# A helical minibinder against a centromere protein J C-terminal domain

The surface covered by the binder was a row of β-strands and their connecting loops, where aromatic and aliphatic side chains lay among charged and polar ones. It belonged to a centromere protein J C-terminal domain-containing protein from an unclassified Curtobacterium, and the sequence used may be just one domain of that protein.

Target: MPGRRTDTIDNTIYRDSRHDMHREDGPAVHWLDGTALWYIHGKLHRDGGPAIEHPTGKEEWYQHGKRHRDNGPAVTWPDGTTETWHHGVRQDLSNGEAAEN

The starting minibinder had 92 residues, with two helices joined by a loop.

Starting design: DYEDYYKDLYLSDIKNDLELAPAIRAELRDFFRRARELVRASRPSNGPGLSPEQRKRIAAKRAVMRKEYESMKRKMKQLKKMYEKLKKKEKQ

The predicted pose of the binder on its target:
């Protein structure tokens, strides 16, 4: 099931039967300002695209609630700089320190 | 410093907004988690502080996240008003 829609004045929210944010064919949360978030059963997740699209142009990729992208950066900032993350672990820190989800 | 700045924003807003709709609370928690990750990722593993280039880069990204945060605060205020209005209608 693609999720059950719940509307508010300034956004659209889709939920599963357990009332967690959920939508299979689009963003589960879409704010009027253009912020779009993809969720599957309450966890940020999107196959084939960023799970968070910000109106600033910032993009974030998530799978199963963790920052992740198989091929390419999981975070792209508006200035073009990027961050590489796999399964919630940042891969490109200059001092070797890793951040986890 | 950056860690204290984000911690103050996080604690103040979370305490004030705990009664908002579950969906927006989850989005807010995800937002603050992402903000804390940025602060942690900007710290050297060992050392007294940040280089001028690191400070400039972090300040630019902080400005981006501040715009995101302010927009979210406005949405939360509006949803809070709407939630209270709905609660009032349900009791009538």
């Amino acid at each position: 099931m693609p999720g059950r829609r719940t509307d508010t004045i300034d956004n659209t929210i889709y939920r599963d039967s357990r009332h967690d944010m959920h939508r299979e064919d689009g963003p589960a949360v879409h704010w009027l300002d253009g912020t779009a978030l993809w969720y599957i059963h309450g966890k940020l997740h999107r196959d084939g695209g960023p799970a968070i699209e910000h109106p600033t142009g910032k993009e974030e990729w998530y799978q199963h609630g963790k920052r992740h992208r198989d091929n390419g950066p999981a975070v792209t900032w508006p200035d073009g700089t990027t961050e590489t993350w796999h399964h919630g672990v940042r891969q490109d820190l200059s001092n070797g320190e890793a951040a986890e989800n | 410093d950056y860690e204290d700045y984000y911690k103050d924003l996080y604690l103040s807003d979370i305490k004030n907004d705990l009664e908002l709709a579950p969906a927006i609370r989850a989005e807010l928690r995800d937002f603050f988690r992402r903000a804390r990750e940025l602060v942690r990722a900007s710290r050297p593993s060992n050392g007294p502080g940040l280089s001028p280039e690191q400070r400039k880069r972090i300040a630019a990204k902080r400005a981006v996240m501040r715009k995101e945060y302010e927009s979210m605060k406005r949405k939360m205020k509006q949803l809070k008003k709407m939630y209270e209005k709905l609660k009032k209608k349900e009791k009538q």

Each round mutated the template, meaning the best design so far. All structures and binding outcomes were computational estimates, and none was measured.

## Round 1: I24→Q/S71→E

The pair I24→Q/S71→E came out behind the starting design in the prediction. It made a hydrophobic position on helix 1 polar and added a negative charge to helix 2. Neither design could be placed reliably on the target, so contacts could not explain the loss.

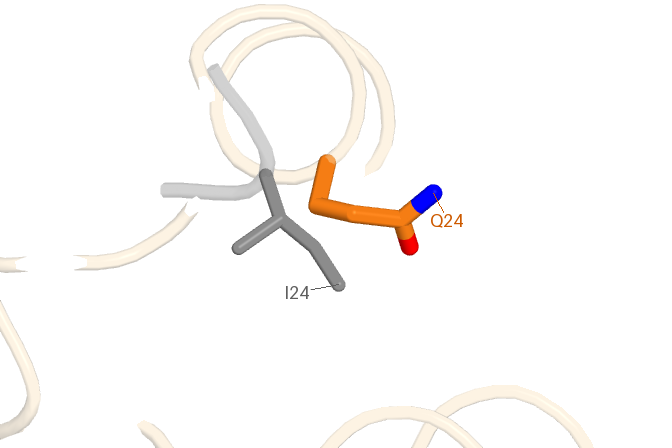
Binder mutation I24→Q, old side chain gray and new one orange, with no target residue (blue in close-ups) near enough to be drawn. Throughout, dashed lines are the polar contacts of just the one model drawn; some don't hold up in repeat predictions, and the text doesn't count them.

## Round 2: D30→W/K61→L

D30→W/K61→L was predicted to be damaging. Each helix exchanged a charged residue for a hydrophobic one, but the binding mode stayed uncertain. The starting design remained the template.

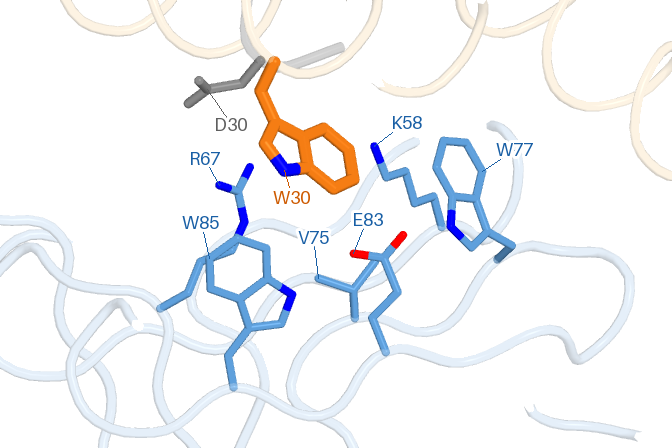
D30→W with target residues including K58, R67, W77 and W85.

## Round 3: A23→K/L38→V

A23→K/L38→V gave a predicted gain and became the template. The binder now took a defined position on the target, although neither new residue, both on helix 1, made a consistent contact with it. The effect may have been indirect, and it could not be assigned to either mutation.

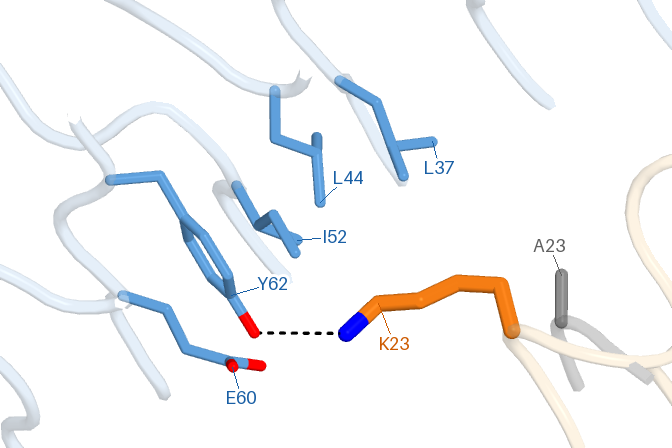
A23→K with target L37, L44, I52, E60 and Y62.

## Round 4: L20→V/K23→Y

The L20→V/K23→Y variant underperformed in silico. Neither helix 1 position had engaged the target consistently, yet shortening the leucine and making the lysine aromatic left the placement uncertain. Valine's weaker preference for helices may have contributed.

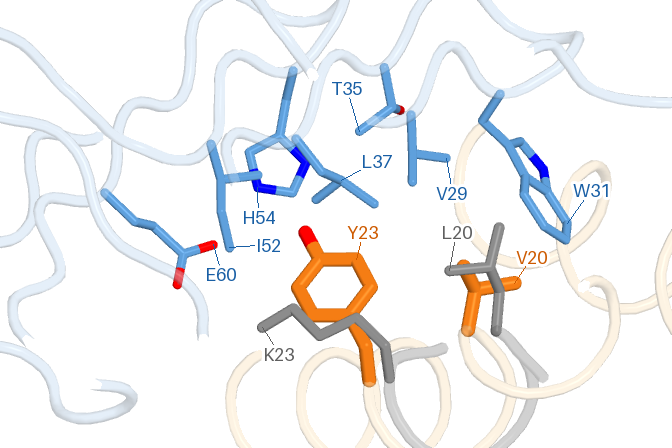
L20→V/K23→Y with target residues including V29, W31, L37 and H54.

## Round 5: R34→Q/Q78→E

A large predicted loss followed R34→Q/Q78→E. R34 on helix 1 had no regular partner, whereas Q78 on helix 2 had rested against target D10. The variant had no reliable binding mode. Placing a glutamate beside that aspartate could have caused repulsion, although the pair did not isolate this effect.

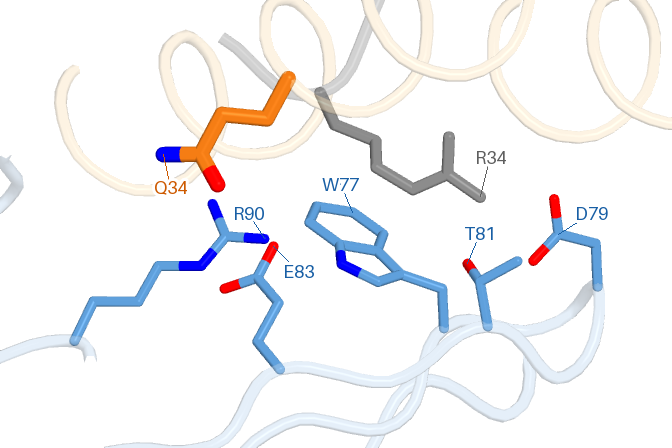
R34→Q with target W77, D79, T81, E83 and R90.

## Round 6: E37→D/R40→K

E37→D/R40→K came out far behind in the prediction. Both helix 1 mutations preserved charge, and neither original residue had a persistent target contact. The binder nevertheless lost its defined position, a result the contacts did not explain.

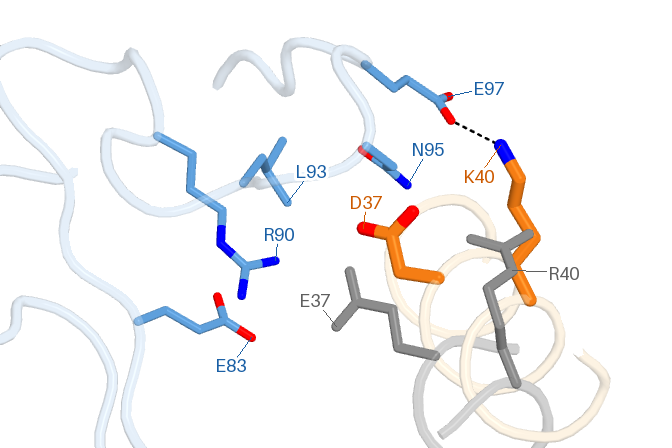
E37→D/R40→K with target E83, R90, L93, N95 and E97.

## Round 7: L79→R

With L79→R, the design was expected to be a much weaker binder. L79 on helix 2 had only grazed target W31, but the arginine variant could not be placed with confidence. A long, charged side chain probably suited this spot beside the indole ring less well than a compact hydrocarbon.

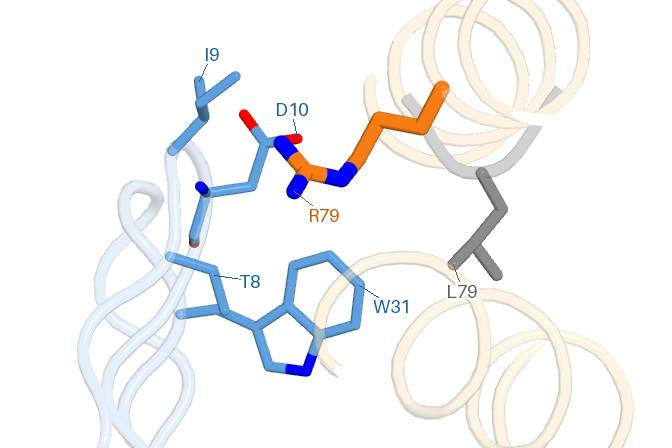
L79→R with target T8, I9, D10 and W31.

## Round 8: E19→P/D30→L

The prediction put E19→P/D30→L behind the template. Neither original residue had held a steady contact, and the variant's placement was unresolved. Proline lacks the backbone NH used in helical hydrogen bonds, so it may have disturbed helix 1, though D30→L could also have mattered.

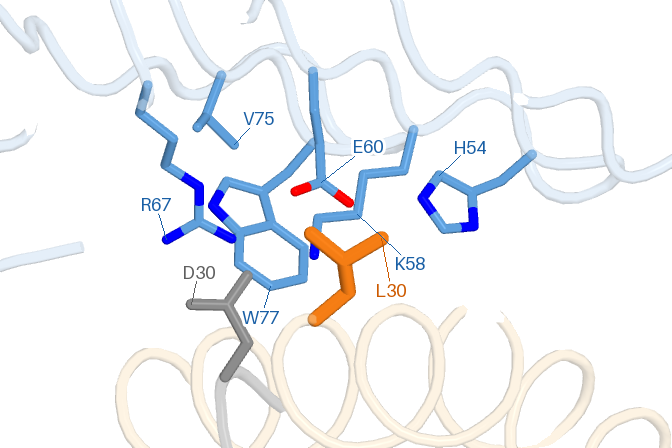
D30→L with target residues including K58, E60, R67 and W77.

## Round 9: Q78→N

Q78→N was predicted to be highly damaging. The glutamine had lain against target D10, and with asparagine no dependable complex emerged. Because the mutation kept the amide and removed just one methylene, reach or helix preference was a plausible cause.

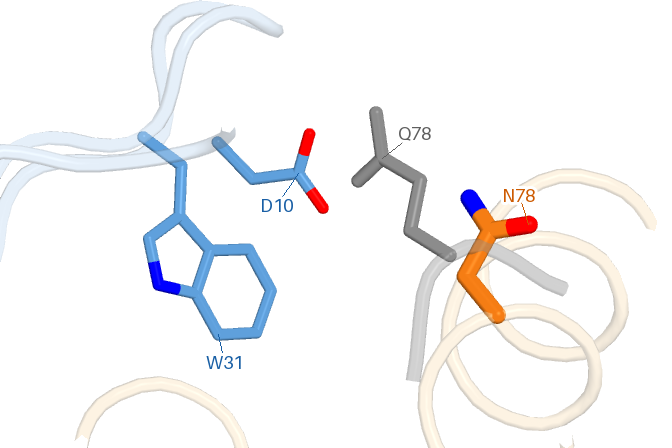
Q78→N with target D10 and W31.

## Round 10: D30→F/R33→E

In silico, D30→F/R33→E underperformed by a wide margin. On helix 1, D30 had lacked a stable partner, and R33 had sat close to the like charge of target R67. Reversing that charge might have seemed helpful, but in combination with the phenylalanine it left the binder without a clear position.

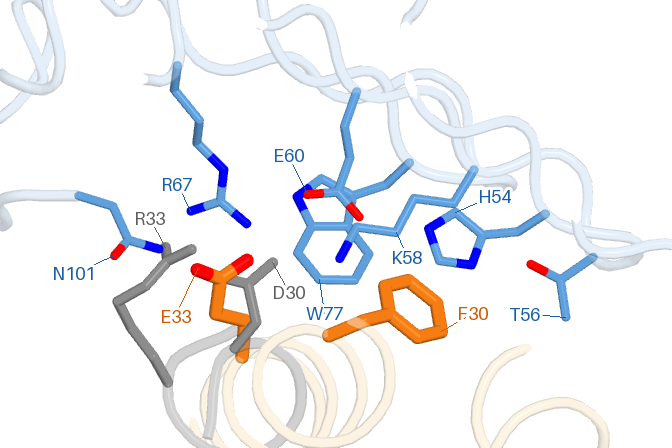
D30→F/R33→E with target residues including K58, E60, R67 and W77.

## Round 11: L20→N/R34→I

L20→N/R34→I produced a large predicted loss. Neither helix 1 residue had touched the target consistently, so no particular broken contact explained the variant's uncertain placement. The round 3 design was still the template.

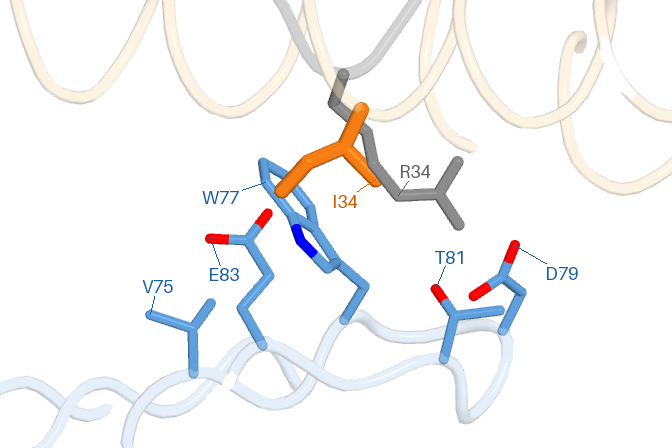
R34→I with target V75, W77, D79, T81 and E83.

## Round 12: K23→E/I24→L

K23→E/I24→L came out far ahead in the prediction and was carried forward. Neither helix 1 position had made a lasting contact before. Now E23 formed a hydrogen bond to target Y39, whose hydroxyl suits a carboxylate, and L24 brushed target W31.

The binder also shifted. On helix 2, E68 gained a hydrogen bond to target W77, while Q78 settled against target L32 and hydrogen-bonded to its backbone. The gain may therefore have reflected better seating of both helices, with neither mutation separately credited.

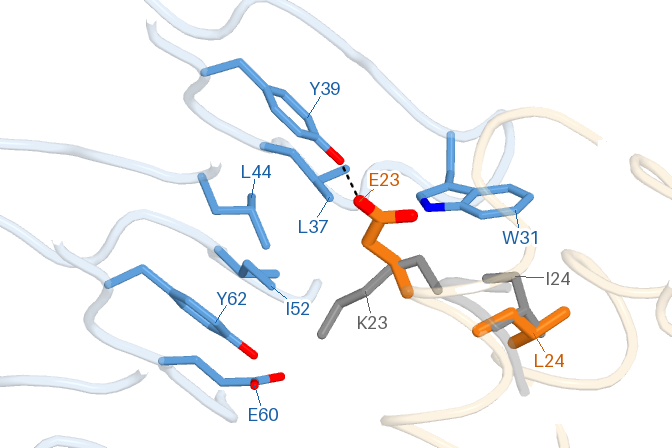
K23→E/I24→L with target residues including W31, L37, Y39 and Y62.

## Round 13: R74→D

R74→D was predicted to be severely damaging. R74 on helix 2 had lightly touched target D33, and the aspartate made no steady contact, perhaps because the two acids repelled. The binder moved, bringing its K61, V64 and M65 against target W77. In exchange, E19 lost its salt bridge to target R15, and L20 left target V29 and W31.

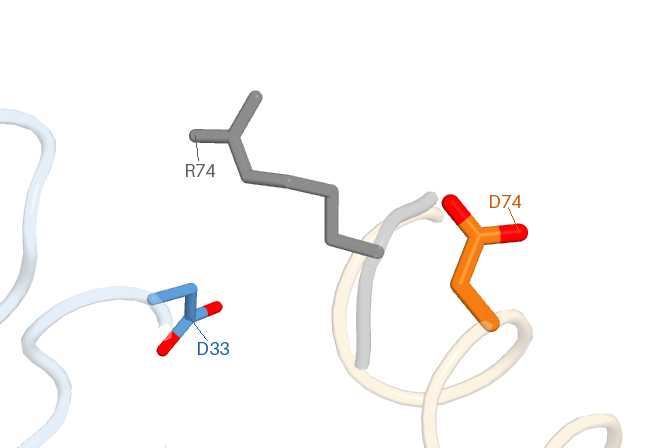
R74→D with target D33.

## Round 14: R33→W/K67→T

The R33→W/K67→T variant was expected to bind much more weakly. R33 had formed a salt bridge with target E83, despite lying near target R67 and R90. The tryptophan merely skimmed target N101, while position 67 on binder helix 2 kept a faint contact with target T56.

As in round 13, the binder shifted onto target W77 and lost the same E19 and L20 contacts. In both cases, extra packing at one end apparently failed to repay losses at the other.

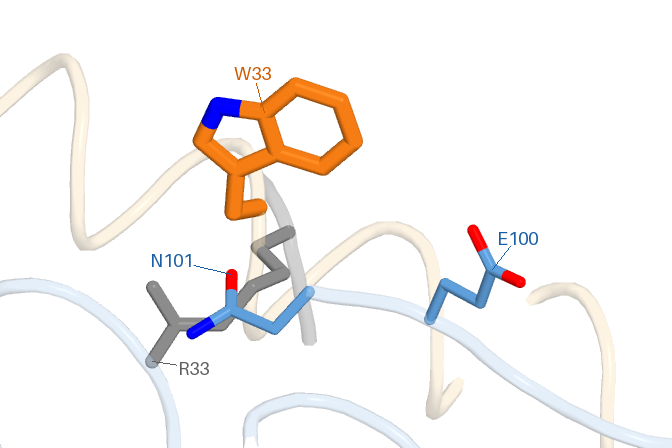
R33→W with target E100 and N101.

## Round 15: L20→D/D30→F

L20→D/D30→F fell far behind in the prediction. In this template, L20 had nestled against target M21, V29 and W31, and D30 had formed salt bridges with target K58 and R67. The variant adopted a different binding mode, with D20 unpartnered and F30 against target L37 and Y39. Either mismatch could have been costly: an acid for a hydrophobic patch, or a nonpolar ring for a basic one.

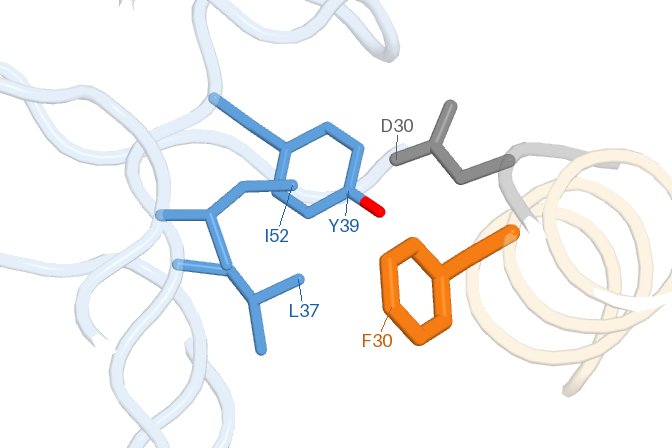
D30→F with target L37, Y39 and I52.

## Round 16: L20→W/S71→N

For L20→W/S71→N, the predicted loss was large. L20 had occupied the hydrophobic patch, and S71 on helix 2 had hydrogen-bonded to target D33. The variant could not be positioned reliably. Both replacements kept the broad chemical character but added bulk, so crowding was a possible cause.

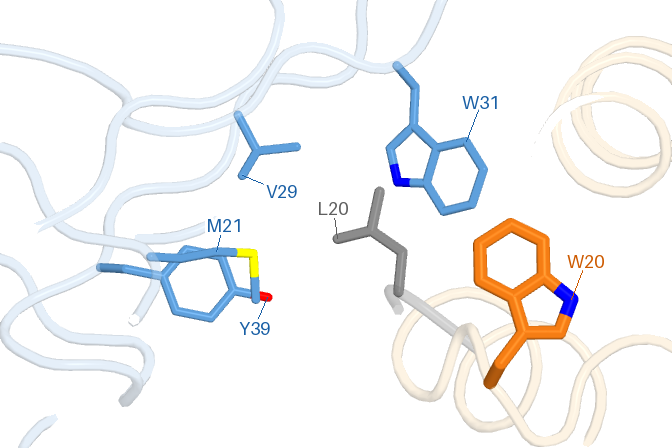
L20→W with target M21, V29, W31 and Y39.

## Round 17: E68→I

E68→I was predicted to be advantageous and joined the template. On helix 2, the glutamate had leaned on target T56 and hydrogen-bonded to target W77. Isoleucine gave up that bond but fitted against target T56, W77 and P78, suggesting that the indole and proline rings favored a nonpolar neighbor.

Elsewhere, binder D13 came against target D7 and T8, despite sharing the aspartate's charge, and binder Q78 lost its contacts with target L32.

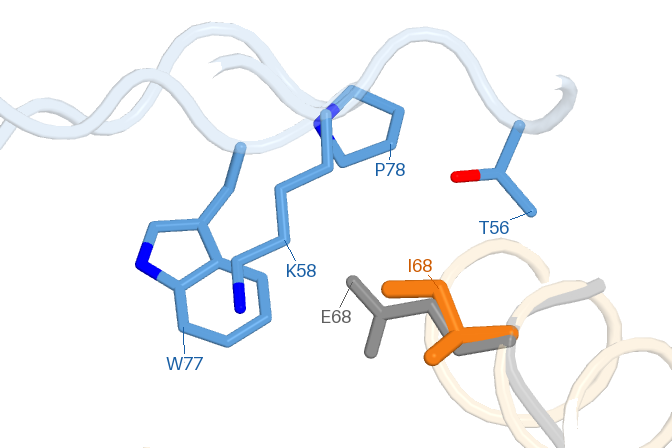
E68→I with target T56, K58, W77 and P78.

## Round 18: G47→K/K75→L

G47→K/K75→L strongly underperformed in silico. G47 lay in the binder's loop without a regular target contact. K75 on helix 2 had stretched along target W31, D33 and T35, hydrogen-bonding to the threonine. The variant had no clear binding mode. A leucine side chain cannot make that bond, but losing the flexible loop glycine may also have hurt.

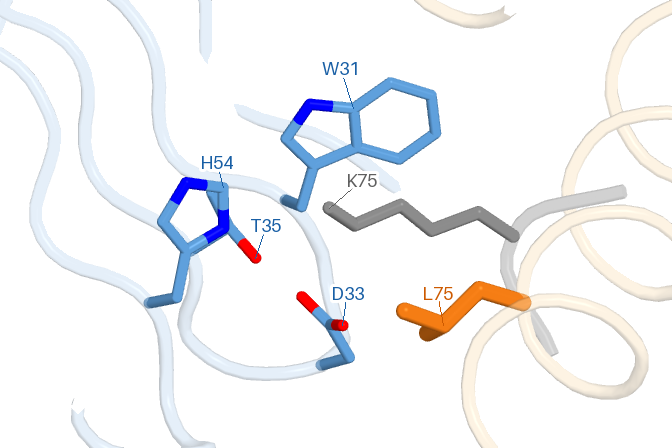
K75→L with target W31, D33, T35 and H54.

## Round 19: L79→Y

L79→Y yielded a design expected to be a far weaker binder. L79 had rested on target W31, whereas the tyrosine found no lasting partner. As the binder shifted, K75 gained a salt bridge to target D33 and Q78 met target L32, but D13 left target D7 and T8. Together with round 7, this suggested that leucine fitted here better than larger, more polar residues.

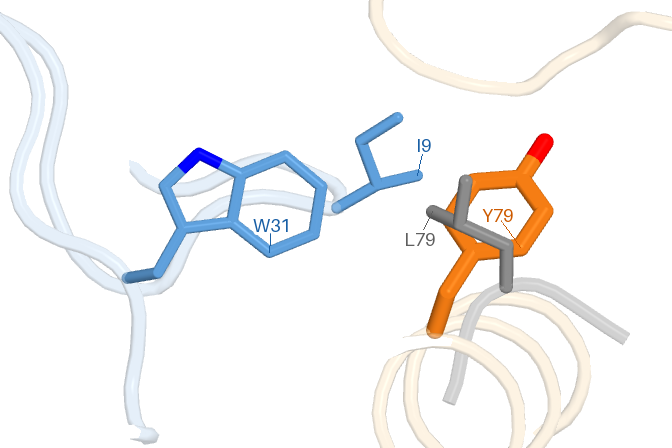
L79→Y with target I9 and W31.

## The final design and what the target favored

The best design came from round 17: DYEDYYKDLYLSDIKNDLELAPELRAELRDFFRRAREVVRASRPSNGPGLSPEQRKRIAAKRAVMRKIYESMKRKMKQLKKMYEKLKKKEKQ

It carried A23→E/I24→L/L38→V/E68→I, came out far ahead of the start in the prediction, and had a confidently modelled interface.

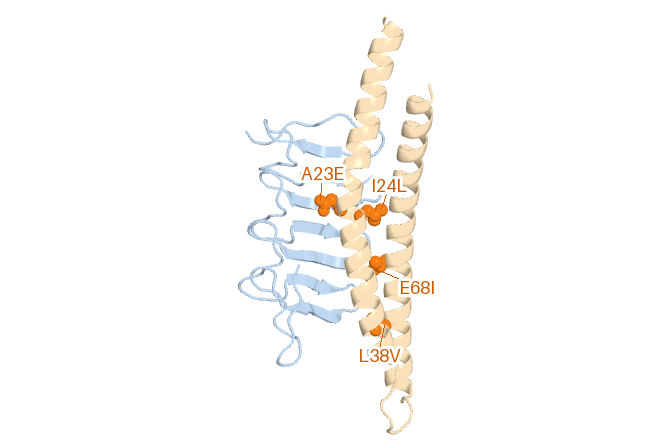
The final complex, with the target pale blue, the binder pale orange and the side chains that differ from the start as orange spheres.

The predictions favored medium-sized aliphatic side chains around two target tryptophans. Binder L20, L24 and L79 gathered at target W31, while binder I68 lay against target W77 and P78. Single mutations supported isoleucine at 68 and leucine at 79, whereas positions 20 and 24 were only changed in pairs. Binder Y10, I14 and M82 covered target I9 but were never varied.

Around this packing, the favored design matched polar partners. On helix 1, binder E19 paired with target R15, D30 with target K58 and R67, R33 with target E83, R34 with target D79, and E37 with target R90. Binder N16 and D17 hydrogen-bonded to the target loop spanning D7 to N11. On helix 2, a small hydroxyl at 71, a lysine at 75 and a glutamine at 78 hydrogen-bonded to target D33, T35 and N11, respectively. Binder E23 and V38 showed no steady contact in the final model, leaving their roles uncertain.

The predictions argued most directly against arginine or tyrosine at binder position 79, aspartate at 74 and a shorter amide at 78. Less directly, they disfavored replacing binder L20 or making binder D30 hydrophobic, since every pair containing such a mutation lost. Overall, they favored keeping both tryptophan patches covered at once, with the surrounding salt bridges intact.